The target was the addiction module antitoxin RelB from Rickettsieae, and the binder was a nanobody.

Target sequence: MEVNNVYNIIYLDKVTSRDIPKLSPPIKAMVKSAIEEKLLADPIKFGKPLRYNLKNSRSLRIGDYRVIYQIENITIQILKIGHRRDCYDYERS

Starting nanobody: QVQLVESGGGSVQAGGSLRLSCAASGSLKNFIGMAWFRQAPGKGREGVAVIDSDTYYADAVKGRFTISQDNAKNTLYLQMNSLKPEDTAMYYCAAGVGDVDSIDELDEEDAQYWGQGTQVTVSS

Structure prediction before any mutation:
Amino acid sequence: MEVNNVYNIIYLDKVTSRDIPKLSPPIKAMVKSAIEEKLLADPIKFGKPLRYNLKNSRSLRIGDYRVIYQIENITIQILKIGHRRDCYDYERS
Amino acid sequence: QVQLVESGGGSVQAGGSLRLSCAASGSLKNFIGMAWFRQAPGKGREGVAVIDSDTYYADAVKGRFTISQDNAKNTLYLQMNSLKPEDTAMYYCAAGVGDVDSIDELDEEDAQYWGQGTQVTVSS
């Protein structure tokens, strides 16, 4: 059954090319499962909003790992996946 | 690079109050969260309070301490009321920590920047 407000997911290129390959196979599976079971079901309920310059972004927390994403209409855009120590680097010169 | 400078520490009698400040050389809006840690003599450094999209406190300070942030002044605060001798410690400001559901999830190794610390001494 489909509903009119079912979300779809888009990954930024750097997420598929850099972030996901760094994950071990067990972590990859856990992250994939969390995205499919939680974000697609209810990306507002299962993620925590980030503040200030990231206020349009949310974080799905999976143990020590984070999925940073934004919601635009019915699209969930995955911006970053990584360990909590590595996923919040916002400064680029 | 962001520099963090704590101030407002000092000596106070039990039951007193102090307000710690942490001035940042850059915008605090670039961090997912800010936190105060403390280290008593002979002990490890522990999380005291964290502010991200919510606020969380260590059980030992809940109801007595309040973390807050003034973005216009790029300053993090810790209001400390009803101080106890057990609160005696070096207090540190930390940036780049947060996105947690409790203070227990706060890990000092996650911090990007630290201040030098400010001493708080509470006499009985």
């Amino acid at each position: 059954m489909e509903v009119n407000n079912v979300y779809n997911i888009i990954y930024l290129d750097k997420v598929t090319s850099r972030d996901i390959p760094k994950l071990s196979p067990p972590i990859k599976a856990m992250v994939k499962s969390a995205i499919e079971e939680k974000l697609l079901a209810d990306p507002i309920k299962f993620g925590k909003p980030l503040r200030y310059n990231l206020k349009n972004s949310r974080s799905l927390r999976i143990g020590d790992y984070r999925v940073i994403y934004q919601i635009e209409n019915i699209t969930i855009q995955i911006l970053k996946i990584g360990h909590r120590r590595d996923c919040y680097d916002y400064e680029r010169s | 690079q962001v520099q963090l400078v704590e101030s407002g520490g000092g000596s106070v009698q039990a039951g007193g109050s102090l307000r710690l400040s942490c001035a940042a050389s850059g915008s605090l809006k670039n961090f997912i969260g800010m936190a105060w840690f403390r280290q008593a003599p002979g002990k490890g450094r522990e999380g005291v309070a964290v502010i991200d999209s919510d606020t969380y406190y260590a059980d030992a300070v809940k109801g007595r301490f309040t973390i807050s942030q003034d973005n216009a002044k790029n300053t993090l605060y810790l209001q400390m009321n009803s101080l106890k001798p057990e609160d005696t410690a070096m207090y540190y400001c930390a940036a780049g920590v947060g996105d947690v559901d409790s203070i227990d999830e706060l890990d000092e190794e996650d911090a990007q920047y630290w201040g030098q610390g400010t001493q708080v001494t509470v006499s009985s």

The site was rich in positive charge. One loop of the target supplied K48 through L54, its strands offered S59, R61 and R66, and another loop region carried R84, R85 and Y88. Residues were numbered sequentially along each chain, without an antibody numbering scheme.

Every structure and every effect described here came from comparing computer predictions, and none was measured. At each step, a script changed the nanobody, and the variant was judged against the current lead, meaning the best design up to that point.

## Step 1: positions 53 and 99

S53->M + D99->Q was predicted to bind far worse than the starting design. In CDR2, S53 had hydrogen-bonded to the backbone of target P49. In CDR3, D99 had formed a salt bridge with target R66 and hydrogen bonds with S59 and Y88. The variant had no reliable pose; losing either the hydroxyl or the charge could have been responsible.

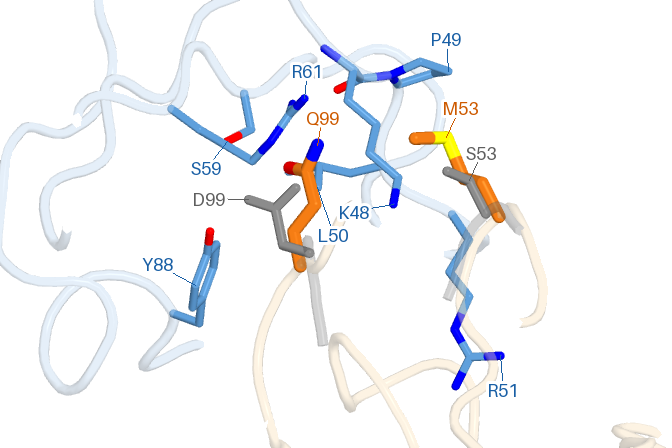
S53->M + D99->Q laid onto the earlier pose, with old side chains gray, new ones orange and target residues, including P49, S59 and Y88, blue. Throughout, dashed lines are the polar contacts of just the one model drawn; the text counts only contacts that most of the models share.

## Step 2: position 99

D99->E gave a predicted loss. Glutamate kept the hydrogen bonds to target S59 and Y88, but its salt bridge moved from R66 to R61, and it packed against K48 instead of L50, R61 and Y88. Since the charge was unchanged, this spot seemed to suit the shorter reach of aspartate.

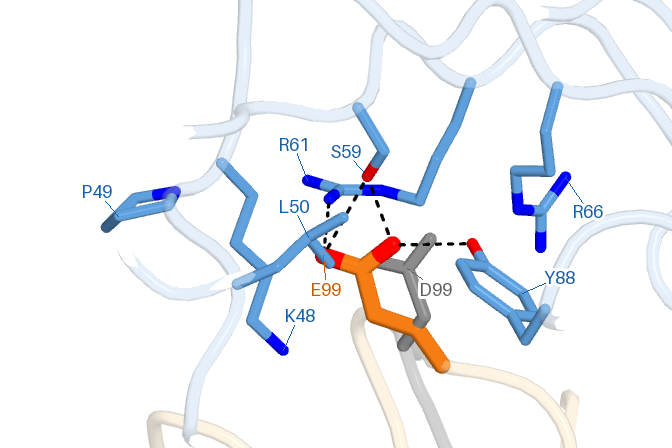
D99->E among target K48, L50, S59, R61, R66 and Y88.

## Step 3: positions 53 and 54

With S53->R + D54->S, the nanobody was predicted to bind worse. These CDR2 residues had provided the hydrogen bond to target P49 and a salt bridge with K48. The new pose was uncertain, but adding a positive charge while removing a negative one plausibly suited this basic patch poorly.

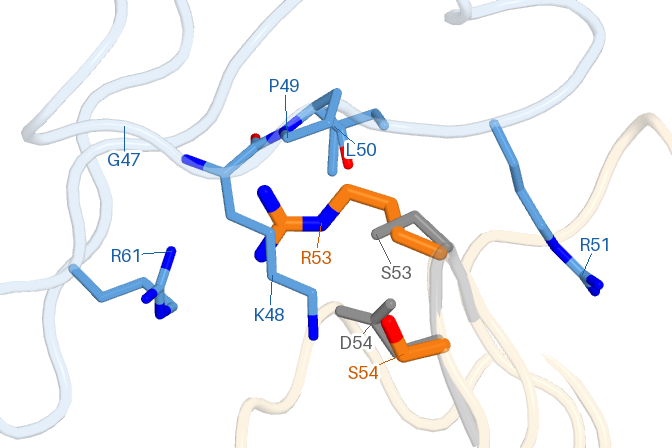
S53->R + D54->S laid onto the earlier pose, near target K48, P49 and R51.

## Step 4: positions 51 and 56

A predicted loss followed I51->D + Y56->K, both in CDR2. The aspartate turned a glancing contact with target R51 into a salt bridge. The lysine, however, replaced a hydrogen bond to target K48 with a nearby like charge, and binder D54 lost its bridge to K48. Repulsion may have outweighed the new pairing.

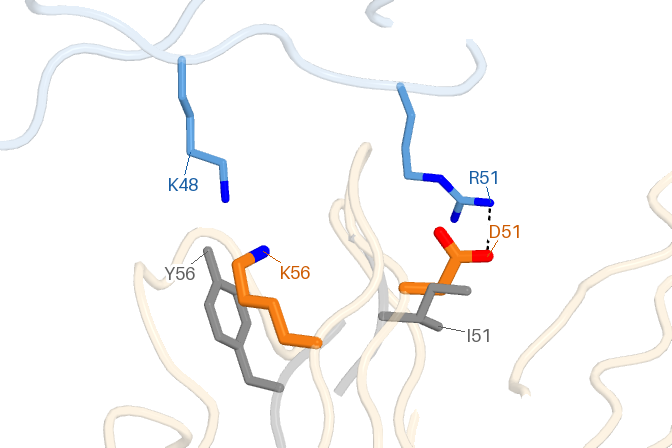
I51->D + Y56->K beside target K48 and R51.

## Step 5: position 33

G33->E was predicted to bind worse. This CDR1 glycine had only grazed target R51, and the variant could not be placed with confidence. An acid beside an arginine looked complementary, but there may have been too little room for so long a side chain.

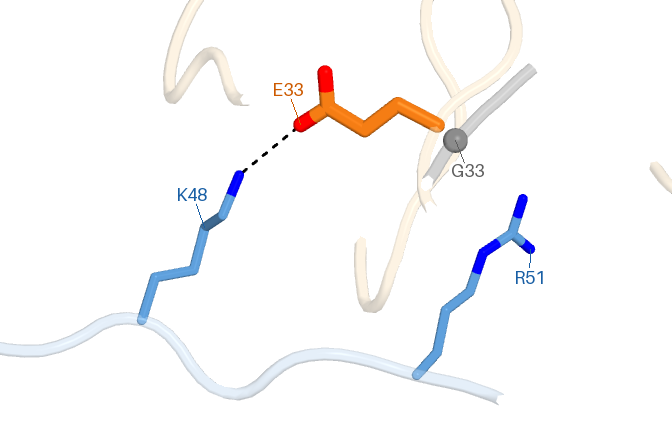
G33->E near target K48 and R51.

## Step 6: position 52

D52->Y brought a large predicted loss. The CDR2 aspartate had formed a salt bridge with target K48, which a bulky, neutral ring could not reproduce. No dependable pose emerged, so the missing charge and the added size were both possible causes.

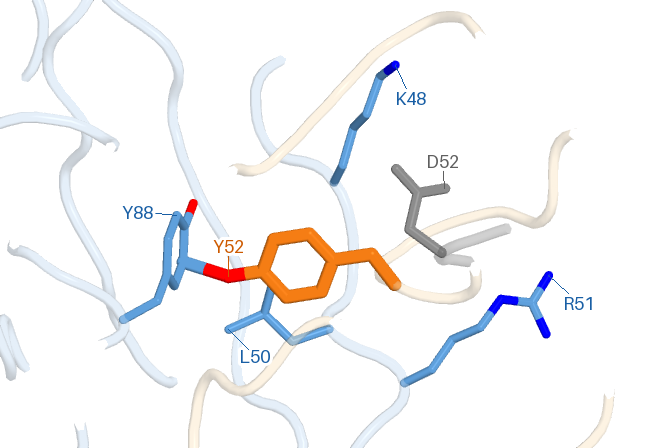
D52->Y with target K48, L50, R51 and Y88.

## Step 7: positions 29 and 98

K29->E + G98->P was predicted to bind better and became the current lead. In CDR1, E29 still lay against target Y52, though the backbone hydrogen bond to N53 disappeared. In CDR3, where glycine had made no lasting contact, proline packed against target R84 and Y88. Binder E105 also gained a backbone hydrogen bond to R84, while D54 let go of K48.

Proline may have stiffened the loop while filling space, and the charge reversal may have suited the basic target. Neither change was tested alone.

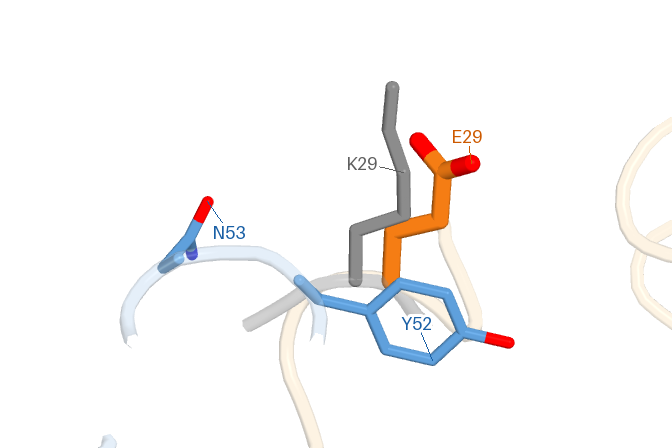
K29->E beside target Y52 and N53.

## Step 8: positions 99 and 110

For D99->H + D110->Q, the predicted loss was large. These CDR3 acids had paired with target arginines, D99 with R66 and D110 with R84 and R85. With both charges gone, the model found no convincing arrangement, which suggested that at least one of the acids served as an anchor.

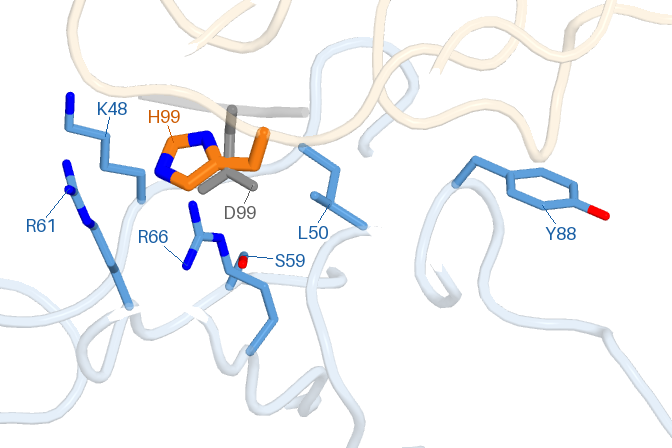
D99->H among target L50, S59, R61, R66 and Y88.

## Step 9: position 29

E29->I left predicted binding about the same and was not kept. Isoleucine rested on target Y52 as glutamate had. Binder N30 regained a hydrogen bond to target N53, while framework Q69 lost one to Y52. Position 29 apparently did not need a negative charge.

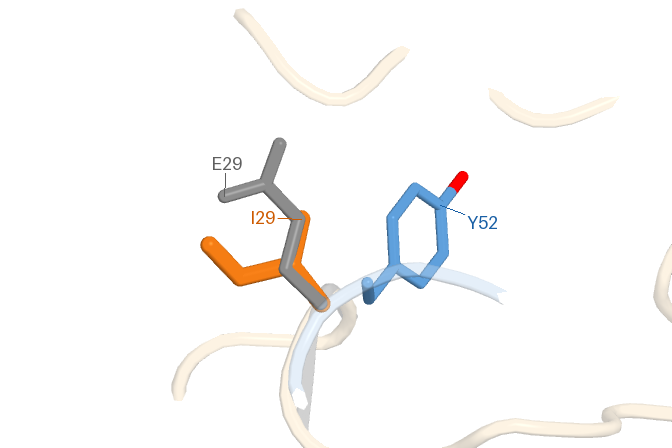
E29->I against target Y52.

## Step 10: positions 33 and 107

G33->S + D107->S made no clear predicted difference, so the current lead stood. S33, in CDR1, only brushed target R51. In CDR3, S107 gave up the salt bridge to target R85, as did nearby E109, while binder S53 and Y56 gained packing on target P49 and K48. Those bridges were perhaps dispensable, or their loss was offset.

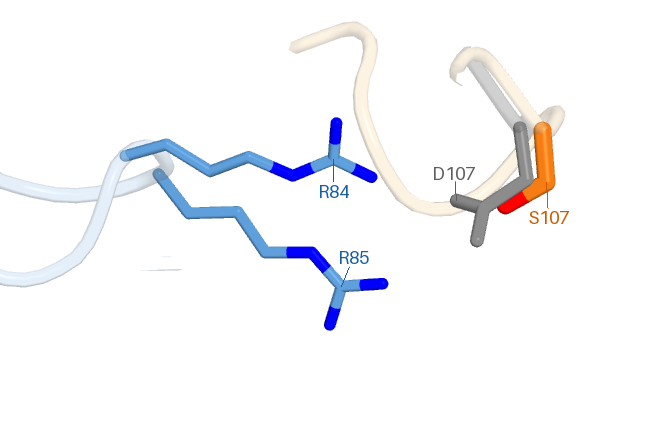
D107->S near target R84 and R85.

## Step 11: position 52

The charge reversal D52->K was predicted to bind far worse. It put a lysine where an aspartate had paired with target K48, and the pose became unreliable. As with tyrosine at this position, losing the salt bridge was a likely cause, perhaps compounded here by repulsion.

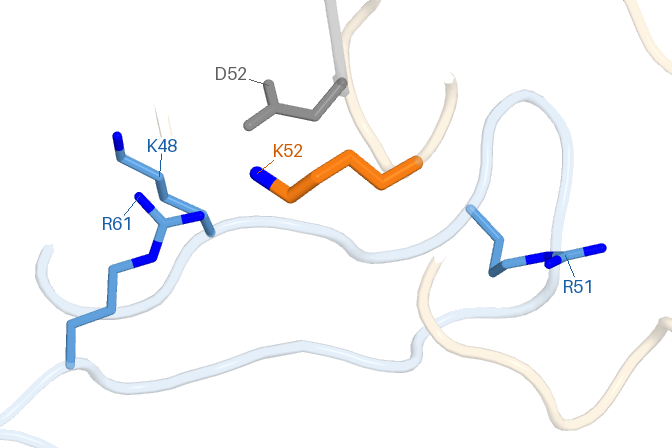
D52->K near target K48, R51 and R61.

## Step 12: position 100

V100->I produced a predicted gain and became the current lead. This CDR3 residue made the same backbone hydrogen bond to target K48 before and after. Isoleucine offered a little more hydrophobic surface with the same branching near the backbone, but the contacts did not explain the improvement.

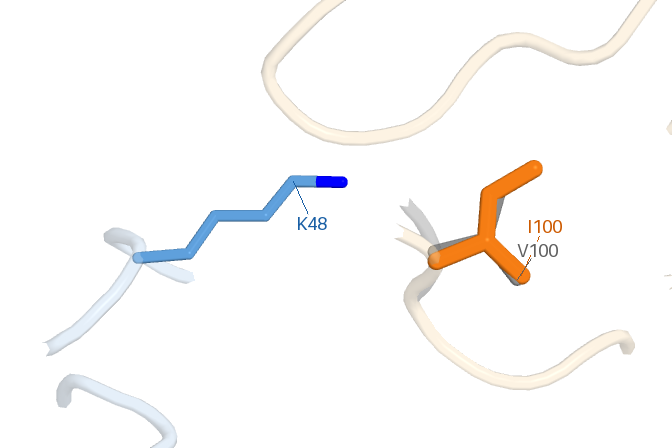
V100->I beside target K48.

## Step 13: positions 51 and 96

I51->A + G96->W led to a large predicted loss. In CDR2, I51 had made a backbone hydrogen bond to target R51, while G96 in CDR3 had no consistent contact. The variant's placement was doubtful. Tryptophan may have crowded the loop, or alanine may have left CDR2 less well supported.

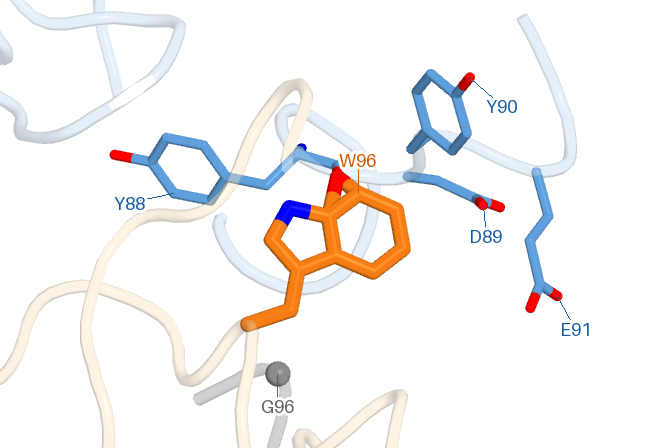
G96->W near target Y88, D89, Y90 and E91.

## Step 14: positions 56 and 98

Y56->R + P98->R was predicted to bind much worse. Y56 had hydrogen-bonded to and packed against target K48, and P98 had rested on R84 and Y88. There was no trustworthy pose to inspect, but each change introduced positive charge beside a basic target residue, making repulsion a reasonable guess.

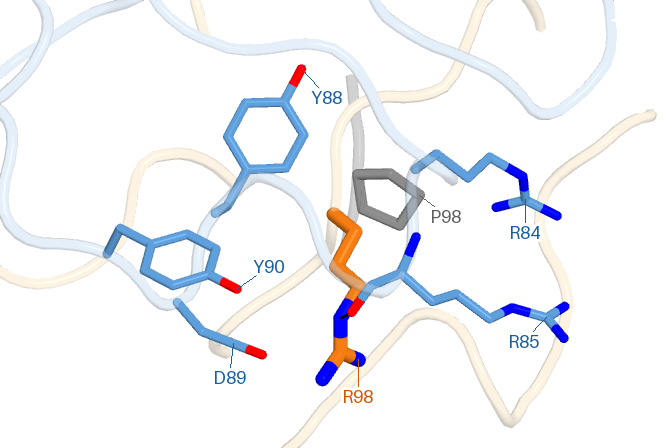
P98->R near target R84, R85 and Y88.

## Step 15: positions 52 and 105

The pair D52->Y + E105->D gave a large predicted loss. The new tyrosine hydrogen-bonded to target R61, but the salt bridge to K48 was gone, along with binder I100's backbone bond to that lysine. In CDR3, D105 preserved the backbone bond to target R84, so suspicion fell mainly on position 52.

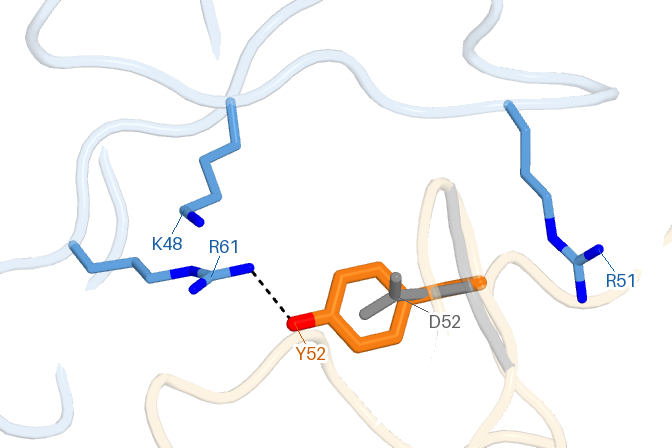
D52->Y with target K48, R51 and R61.

## Step 16: position 52

On its own in the current lead, D52->Y was again predicted to bind far worse. The ring made only faint contact with target K48 and R51. Binder D101 and E105 found salt bridges to target K48 and R61, respectively, but D99 lost its packing on L50 and R61. The tyrosine alone was thus enough for a large predicted loss, and salt bridges elsewhere did not compensate.

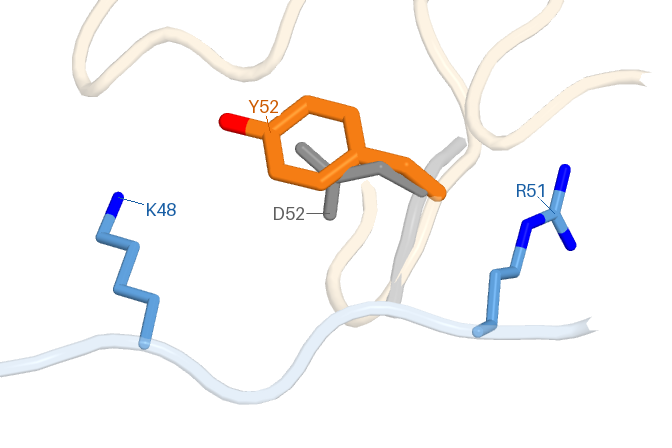
D52->Y beside target K48 and R51.

## Step 17: positions 32 and 107

I32->A + D107->V was predicted to bind better and took over as the current lead. In CDR1, alanine kept the backbone hydrogen bond to target R51 and the packing on Y88, but no longer reached L54. V107 gave up the salt bridge to target R85.

Binder E29 and N30 gained hydrogen bonds to target N53, while framework Q69 and N71 lost theirs to Y52. A smaller residue at 32 may have let CDR1 settle closer, though the credit could not be divided between the changes.

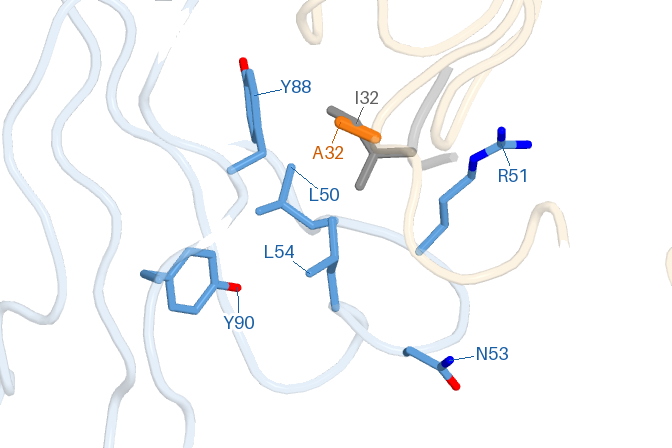
I32->A among target L50, R51, N53, L54 and Y88.

## Step 18: positions 98 and 100

A large predicted loss came with P98->M + I100->E. Proline had packed on target R84 and Y88, and I100 had made the backbone bond to K48. The variant settled into no credible pose. Losing a rigid ring and a branched hydrophobic residue together may have unsettled CDR3, despite the added negative charge.

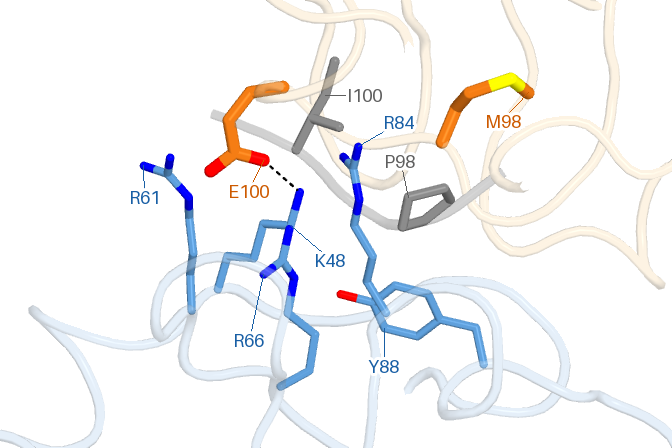
P98->M + I100->E near target K48, R61, R66, R84 and Y88.

## Step 19: position 32

A32->Y was predicted to bind far worse. Tyrosine kept alanine's contacts, added a hydrogen bond to target K48 and packed on L50 and Y90. Yet binder E29 and N30 lost their hold on target N53. The ring may have displaced CDR1, costing more than its extra contacts returned.

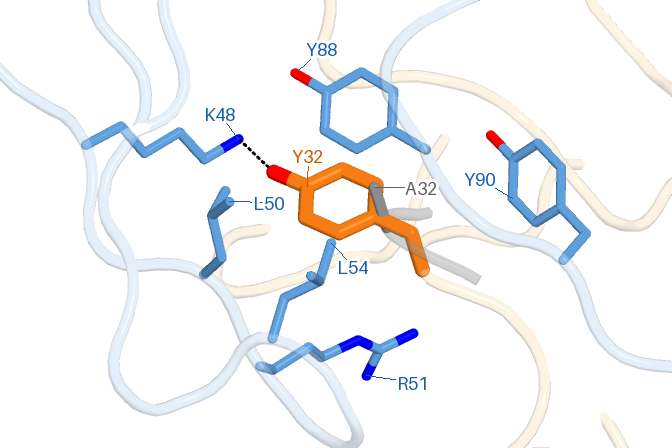
A32->Y among target K48, L50, R51, Y88 and Y90.

## The final design

The best design overall came from step 17. It carried K29->E + I32->A + G98->P + V100->I + D107->V and was predicted to bind far better than the start, with a confidently modelled interface.

Final nanobody: QVQLVESGGGSVQAGGSLRLSCAASGSLENFAGMAWFRQAPGKGREGVAVIDSDTYYADAVKGRFTISQDNAKNTLYLQMNSLKPEDTAMYYCAAGVPDIDSIDELVEEDAQYWGQGTQVTVSS

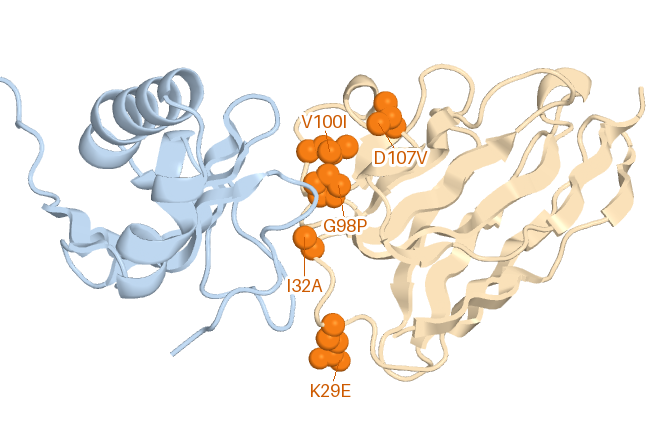
The final complex, with the target pale blue, the binder pale orange and side chains that differ from the start as orange spheres.

The predictions favored well-placed acids against this basic surface. The clearest were binder D52, paired with target K48, and D99, whose short side chain engaged S59, R61, R66 and Y88. Binder D101 and D110 also bridged to target arginines, though neither was tested alone. The salt bridges from binder D54, D107 and E109 appeared less important.

Around those charges, the predictions favored a compact fit: proline at binder position 98 against target R84 and Y88, isoleucine at 100, and small residues at 32 and 33, with CDR1 lying along target R51, Y52 and N53. Position 29 accepted either glutamate or isoleucine. Only the gain from I100 was isolated, since the other retained changes arrived in pairs.

The predictions argued against replacing binder D52 or D99, putting a large aromatic ring at 32, or adding positive charge near target K48 and R84. They did not reward extra acids or extra contacts for their own sake: each side chain also had to suit the space available.